Varying a nanobody against taurine dioxygenase

The nanobody covers a mostly helical surface of its target, taurine dioxygenase, where acidic side chains border a small hydrophobic patch and a short loop runs along one edge.

Target sequence: MLFNDSEYVAEFCEAGVTSFNEFIENYCTHLLDRNMADLRKAGHKIKPGAQMMGADEVVDEYERAKILLNDNAGDEELEESVNKMSDICSTIKKELTHLADAQT

Starting binder: QLQLVESGGGLVQAGGSMRLSCAASGTISKSIMGWHRQAPGKQRELVARIIKRYAFYDDSVKGRFTISRDNTKNTVYLQMNSLKVEDTAVYYCAARPLRGKSSTDEFDYWGQGTQVTVSS

Folding the sequences together gives this model.
């Protein structure tokens, strides 16, 4: 069972988990560093995957984070956004892992 | 000028545990703190980093290592559990002040390193 549609789907899901892990790390770093340019790079990279999965909450919170930076929101509000995004991404990664496991 | 001094390294058996400490000469609360390691013949690699209370780990140590910080003592820790021979390296503490313009993993301040040797 090495090279069939099930292994391809599992590999695709694993790449997705990697992408959301990278995204949340970059999101946390750049938001707390107030680095709008690199926050936007992270958002633009994840948007297609998030939209394809119907994960509107990723895009919605990312857009809200940009507003927080533009409004010079305090550190506590930025940390709340990081926590919310972390929860959102954890749910997505769990769904991807379950899908990958269903291929076995 | 922030100075960083690592301690707690030494010899340990595989499967064992060790805790590294990094004492900073000044305030670390507004810095990203990190632990890097360099094994013989290899490039230095980031092992773990912490920004405020949020910690991130290299996949090779995830679940075994924990980075933490005590801002009142200006100290960063690396708790290393389930150590393997391949964890043998010189471990460096590093710091990068939050600047709002950097997009890199570059660290500005480095300690001298502490040797960790894991024997089988």
């Amino acid at each position: 069972m090495l090279f069939n549609d099930s292994e391809y789907v599992a590999e695709f899901c694993e790449a997705g988990v990697t992408s959301f892990n990278e995204f949340i790390e970059n999101y946390c770093t750049h938001l707390l560093d107030r680095n709008m340019a690199d926050l936007r790079k992270a958002g633009h990279k994840i948007k297609p995957g998030a939209q394809m999965m119907g994960a509107d909450e990723v895009v919605d919170e990312y857009e809200r984070a940009k507003i927080l930076l533009n409004d010079n929101a305090g550190d506590e509000e930025l940390e709340e956004s990081v926590n919310k995004m972390s929860d959102i991404c954890s749910t997505i990664k769990k769904e991807l892992t379950h899908l990958a496991d269903a291929q076995t | 000028q922030l100075q960083l001094v690592e301690s707690g390294g030494g010899l340990v058996q595989a499967g064992g545990s060790m805790r590294l400490s990094c004492a900073a000469s000044g305030t670390i609360s507004k810095s990203i703190m990190g632990w890097h390691r360099q094994a013989p013949g290899k490039q230095r690699e980031l092992v773990a980093r912490i920004i405020k209370r949020y910690a991130f780990y290299d996949d090779s140590v995830k679940g075994r290592f924990t980075i933490s910080r005590d801002n009142t003592k200006n100290t960063v820790y690396l708790q290393m559990n389930s150590l393997k021979v391949e964890d043998t390296a010189v471990y460096y503490c590093a710091a990068r002040p939050l600047r709002g313009k950097s997009s890199t993993d570059e660290f500005d301040y480095w300690g001298q390193g502490t040797q960790v040797t894991v024997s089988s």

Residues are numbered sequentially along each chain, not by an antibody scheme. The binder's CDR2 loop lies over target C28, L32 and V82 and forms salt bridges with target E25, D75 and E79. Its CDR3 loop meets target D33 and N35. All structures and binding outcomes here are computed, and none is measured. Each trial is compared with the baseline, meaning the best design so far, and a mutation carries forward only if it improves on that design.

1. L98->N changes a binder CDR3 leucine that rests against target D33. Once this mutation is made, the binder is predicted to grip the target more loosely than the baseline does. The model finds no reliable pose, so the new contacts are unknown. Asparagine is shorter and more polar, and may fail to supply the packing that leucine offers.

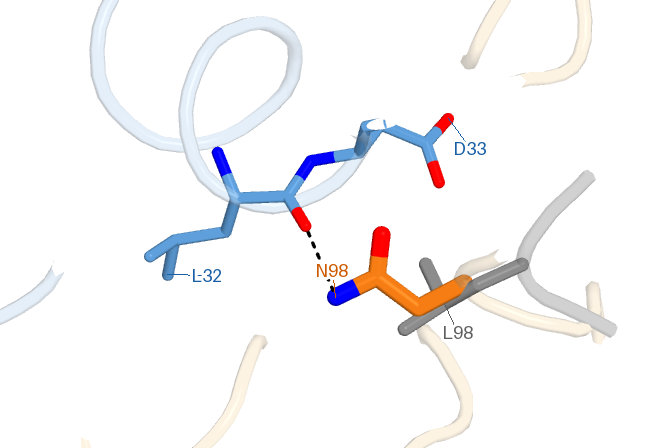
Binder L98->N beside target L32 and D33, with the old side chain gray, the new one orange and the target residues blue. Throughout, dashed lines are the polar contacts of just the one model drawn; the discussion ignores those that don't recur across predictions.

2. G100->K puts a long, charged side chain on a binder CDR3 glycine whose backbone hydrogen-bonds to the backbone of target D33. From what the model says, this likely diminishes binding. The variant cannot be placed with confidence. A positive charge looks attractive near an aspartate, but the closely approaching loop may lack room for lysine.

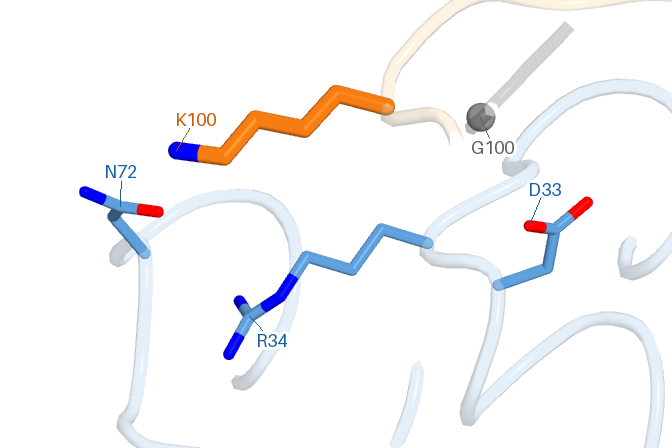
Binder G100->K with target D33, R34 and N72.

3. I51->Y replaces a binder CDR2 isoleucine that touches target L32. With this mutation, the modelled association seems to deteriorate. No dependable structure emerges, though a plausible reading is that tyrosine's long ring fits poorly where a compact, branched side chain meets the hydrophobic patch.

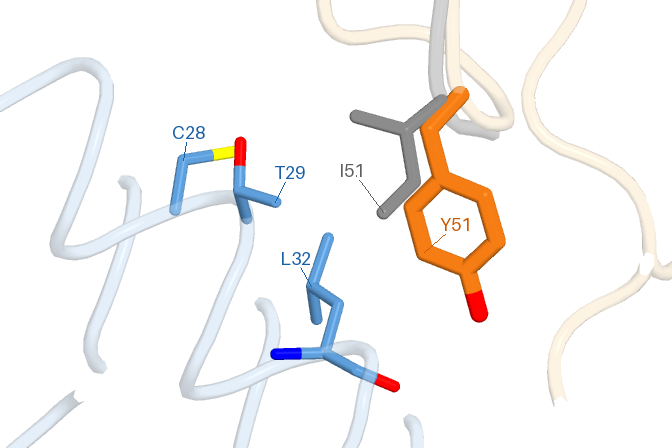
Binder I51->Y laid onto the baseline pose, with target C28, T29 and L32.

4. K101->Y alters a binder CDR3 lysine that only grazes target N35. The prediction for this mutation is weakened binding relative to the baseline. The variant's placement is uncertain, and so faint an original contact does not explain the result.

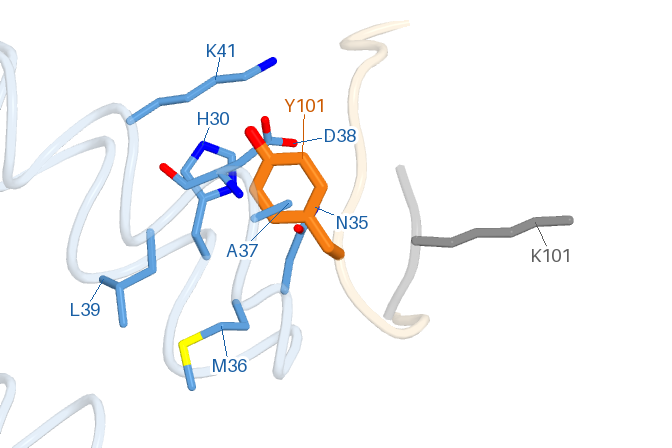
Binder K101->Y laid onto the baseline pose, near target residues including H30, N35 and D38.

5. L98->W exchanges the binder leucine lying against target D33 for a large aromatic residue. Once it is made, the binder is expected to hold the target more loosely than the baseline does. There is no trustworthy pose to inspect. Since asparagine also fares worse, this position may need both the moderate size and the nonpolar surface of leucine.

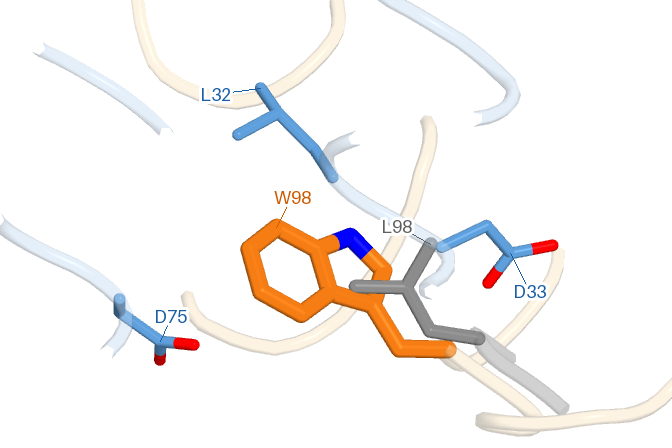
Binder L98->W with target L32, D33 and D75.

6. G100->S adds a small polar side chain to the binder glycine that bonds with the backbone of target D33. According to the model, this likely has little effect on binding, so glycine stays. S100 makes no consistent target contact. Elsewhere, binder T104 now touches target H30, and binder R99 leans on target R34, which also brings two positive charges together. The added packing may offset that repulsion and the missing hydrogen bond.

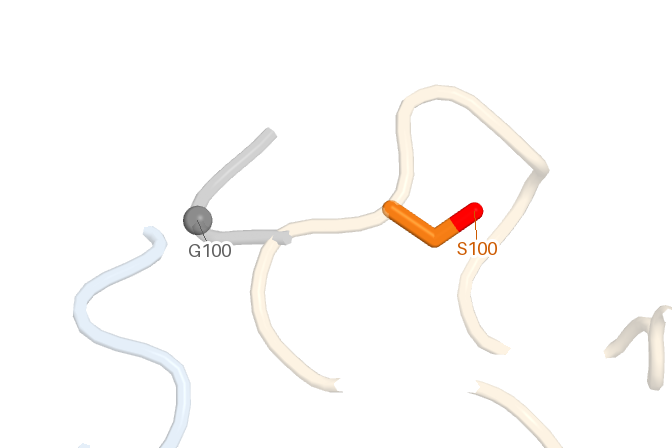
Binder G100->S, with the old binder laid onto the new pose and no target residue near enough to draw.

7. G100->F places an aromatic ring at the same binder glycine, the backbone partner of target D33. With phenylalanine there, the predicted association seems to worsen, and the model settles on no clear arrangement. Serine is tolerated while lysine and phenylalanine are not, which suggests that bulk matters more here than charge or polarity.

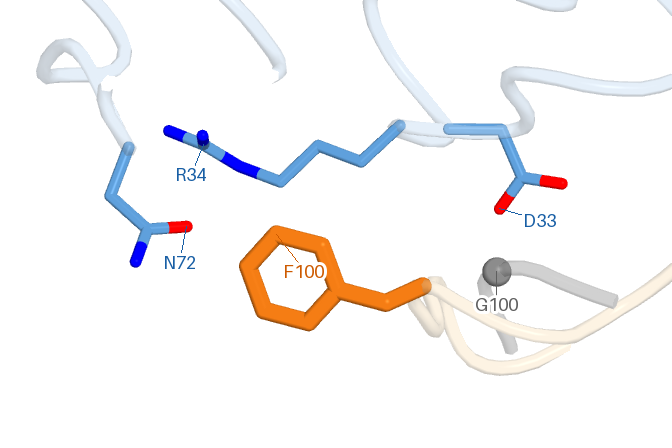
Binder G100->F with target D33, R34 and N72.

8. F56->L changes a binder CDR2 phenylalanine that lies across target E25 and C28. The computed verdict is weaker binding than the baseline's. The new contacts cannot be read reliably. Leucine is still hydrophobic, so the reach and flat face of the ring may be what suits this stretch of helix.

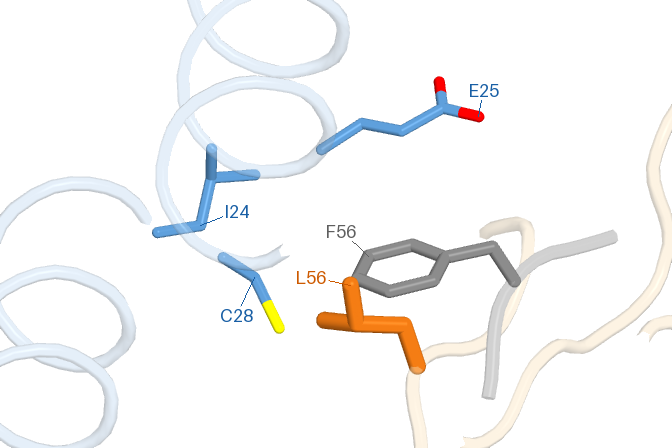
Binder F56->L with target I24, E25 and C28.

9. Y54->F removes the hydroxyl from a binder CDR2 tyrosine. That residue nestles among target C28, L32, E79, V82 and N83, and hydrogen-bonds to N83 and the backbone of E79. Once the mutation is made, the binder is predicted to grip far more tightly, and this variant becomes the baseline. F54 keeps the same packing partners without either hydrogen bond. Over in CDR3, the backbone of binder K101 gains a hydrogen bond to target N35, and binder S102 gains one to target D38. Burying a hydroxyl means stripping water from it, and its bonds may not repay that cost in this design. The gain could also come from the adjusted fit of CDR3.

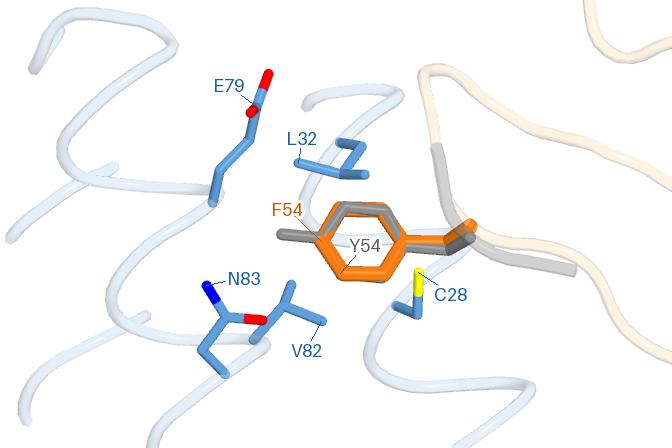
Binder Y54->F among target C28, L32, E79, V82 and N83.

10. I51->N puts a polar amide in place of the binder isoleucine, which in this baseline touches target T29 and L32. From what the model says, this likely diminishes binding greatly. No convincing pose is found. Together with the tyrosine result, this suggests that the site suits a compact, nonpolar side chain.

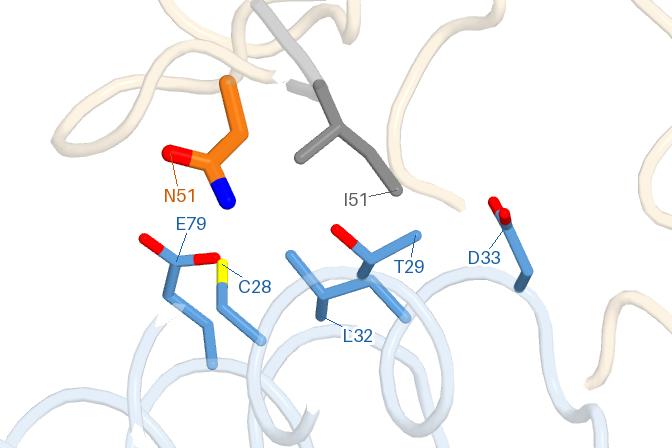
Binder I51->N near target residues including C28, T29 and L32.

11. S102->G removes the binder CDR3 side chain that hydrogen-bonds to target D38. With this mutation, the modelled association seems to improve, and G102 joins F54 in the baseline. The glycine backbone bonds to target N35, while binder K101 gives up its own backbone bond to that residue. Binder K52 gains packing against target E79, as does binder T104 against target T29. Glycine can adopt backbone angles that other residues find costly, which may let the loop settle more comfortably.

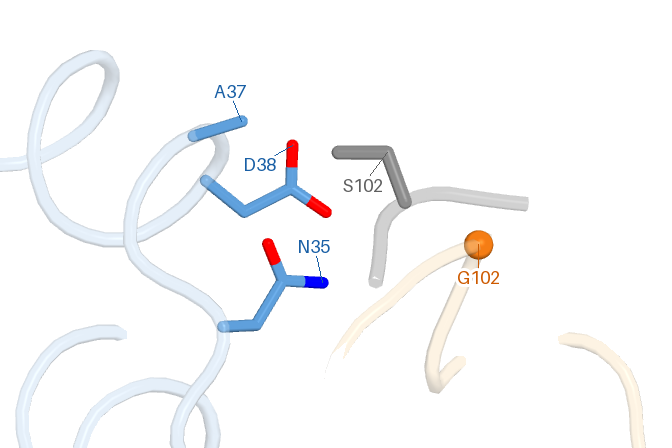
Binder S102->G with target N35, A37 and D38.

12. G102->L adds a branched hydrophobic side chain where the binder backbone now bonds to target N35. The prediction is greatly weakened binding relative to the baseline. L102 merely brushes N35, and binder T104 loses touch with target T29. Glycine outperforms both serine and leucine here, so the loop probably benefits from flexibility or a close approach to this polar edge.

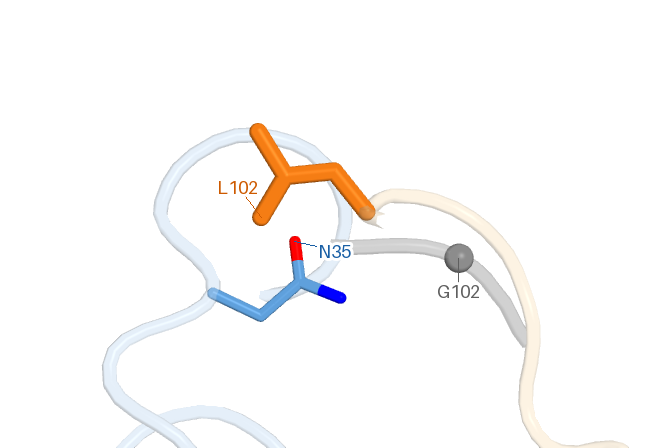
Binder G102->L beside target N35.

13. F54->Y returns the hydroxyl to the binder ring seated among target C28, L32, E79, V82 and N83. Once it is made, the binder is expected to grip about as tightly as the baseline does, so F54 stays. Tyrosine keeps the packing and again bonds to target N83 and the E79 backbone. Meanwhile, binder R49 loses its packing against target E25 and T29 and its hydrogen bond to T29. These changes may cancel. The large advantage of phenylalanine in trial 9, when the binder still had S102, therefore seems to depend on the rest of the design.

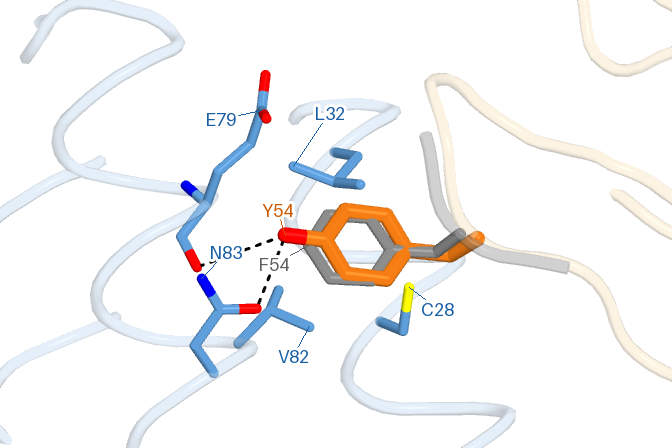
Binder F54->Y among target C28, L32, E79, V82 and N83.

14. G100->K is now tried alongside F54 and G102, where the binder glycine's backbone bonds to both the backbone and the side chain of target D33. The model indicates that this likely reduces binding sharply. K100 rests against target R34 in place of those bonds, and binder R49 and T104 both stop packing against target T29. A large side chain probably shifts the loop enough to disturb other parts of the interface.

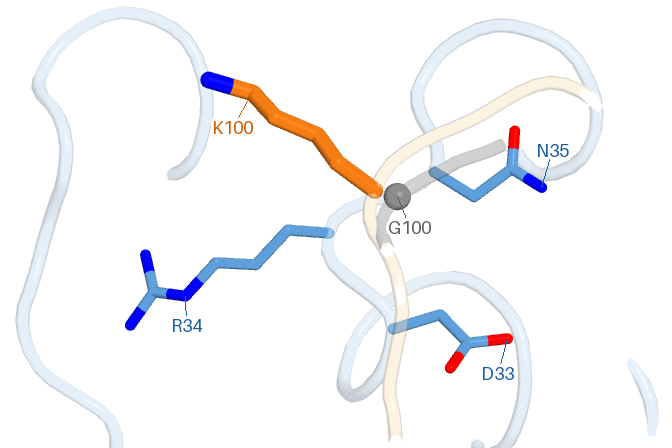
Binder G100->K with target D33, R34 and N35.

15. R99->F replaces a binder CDR3 arginine whose backbone hydrogen-bonds to target D33. With this mutation, the computed association seems to deteriorate severely. F99 keeps that bond and adds packing against target D33 and R34, but neighbouring binder G100 loses its hydrogen bonds to D33. The ring may gain its contacts by pulling the loop out of a more favorable shape.

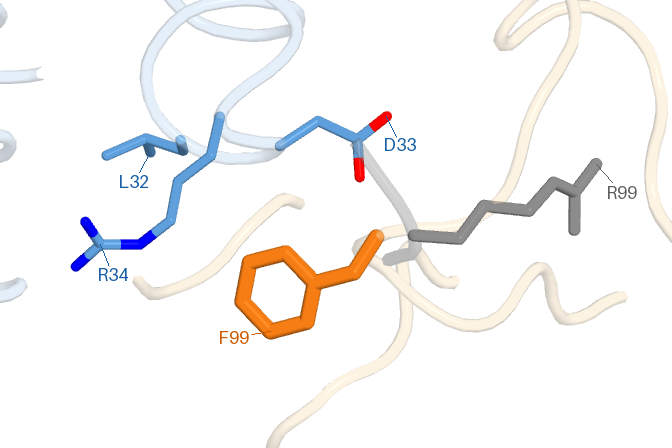
Binder R99->F with target L32, D33 and R34.

16. F54->R substitutes a charged side chain for the binder ring surrounded by target C28, L32, E79, V82 and N83. The model's verdict is much weaker binding than the baseline's, with no reliable pose. Although target E79 offers an opposite charge, the site is largely nonpolar, and arginine probably fills it less well than either phenylalanine or tyrosine.

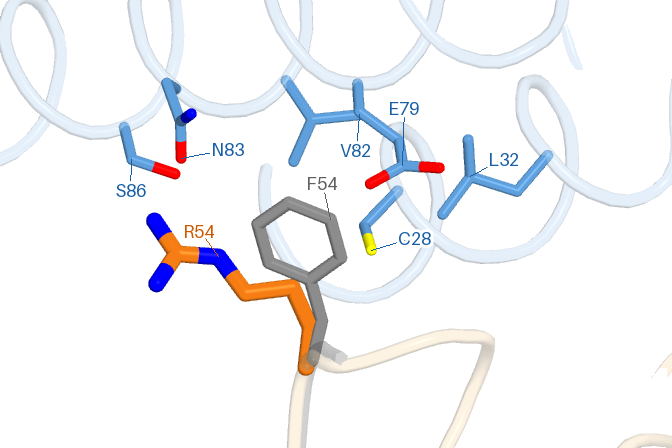
Binder F54->R laid onto the baseline pose, near target residues including C28, L32, E79 and V82.

17. R49->K changes a binder CDR2 arginine that lies against target E25 and T29, forming a salt bridge with the first and a hydrogen bond with the second. Once this mutation is made, the binder is predicted to grip more tightly, and K49 enters the baseline. Lysine retains the salt bridge, the hydrogen bond and the packing against E25, but no longer packs against T29. Its smaller charged tip may fit more easily, though the contacts alone do not explain the gain.

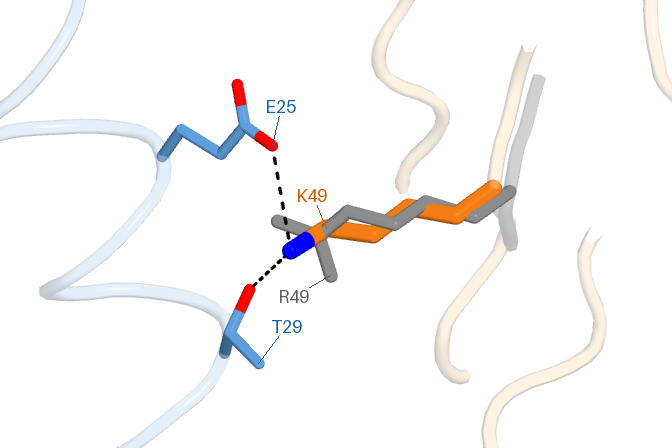
Binder R49->K with target E25 and T29.

The best design overall carries R49->K + Y54->F + S102->G. It is predicted to bind far better than the starting design, and its interface is modelled with confidence.

Final binder: QLQLVESGGGLVQAGGSMRLSCAASGTISKSIMGWHRQAPGKQRELVAKIIKRFAFYDDSVKGRFTISRDNTKNTVYLQMNSLKVEDTAVYYCAARPLRGKGSTDEFDYWGQGTQVTVSS

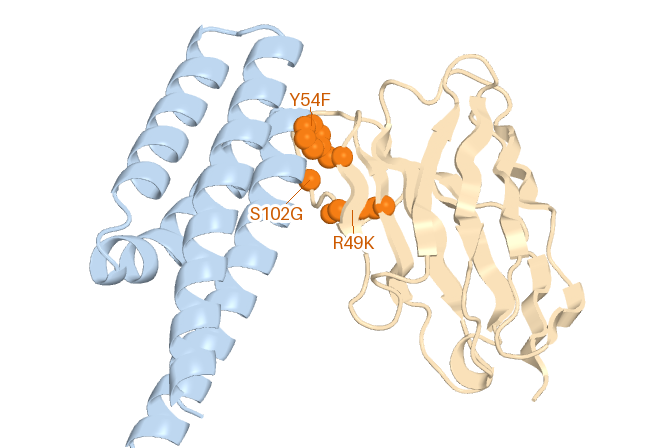
The whole final complex, with the target pale blue, the binder pale orange and the changed binder residues K49, F54 and G102 as orange spheres.

On this target, the predictions favor a hydrophobic center in CDR2 bordered by positive charges. Binder position 54 wants an aromatic ring against target C28, L32 and V82, with phenylalanine matching or beating tyrosine depending on the design. Beside it, compact, nonpolar I51 and aromatic F56 are preferred to the replacements tried. Binder K49, K52 and R53 pair with target E25, D75 and E79 respectively, and CDR3's R96 pairs with target D33. Of these charged positions only 49 is varied, and there lysine is favored over arginine.

In CDR3, the predictions favor a loop that can bring its backbone close to target D33 and N35. That means leucine at binder position 98, glycine or a residue as small as serine at 100, and glycine at 102, with binder T104 resting against target T29, H30 and D33. They argue against bulk at binder positions 100 and 102, the aromatic replacements tried at 51, 98, 99 and 101, asparagine at 51 or 98, and arginine at 54. An added contact or hydrogen bond is best judged together with what the rest of the interface gives up to make it.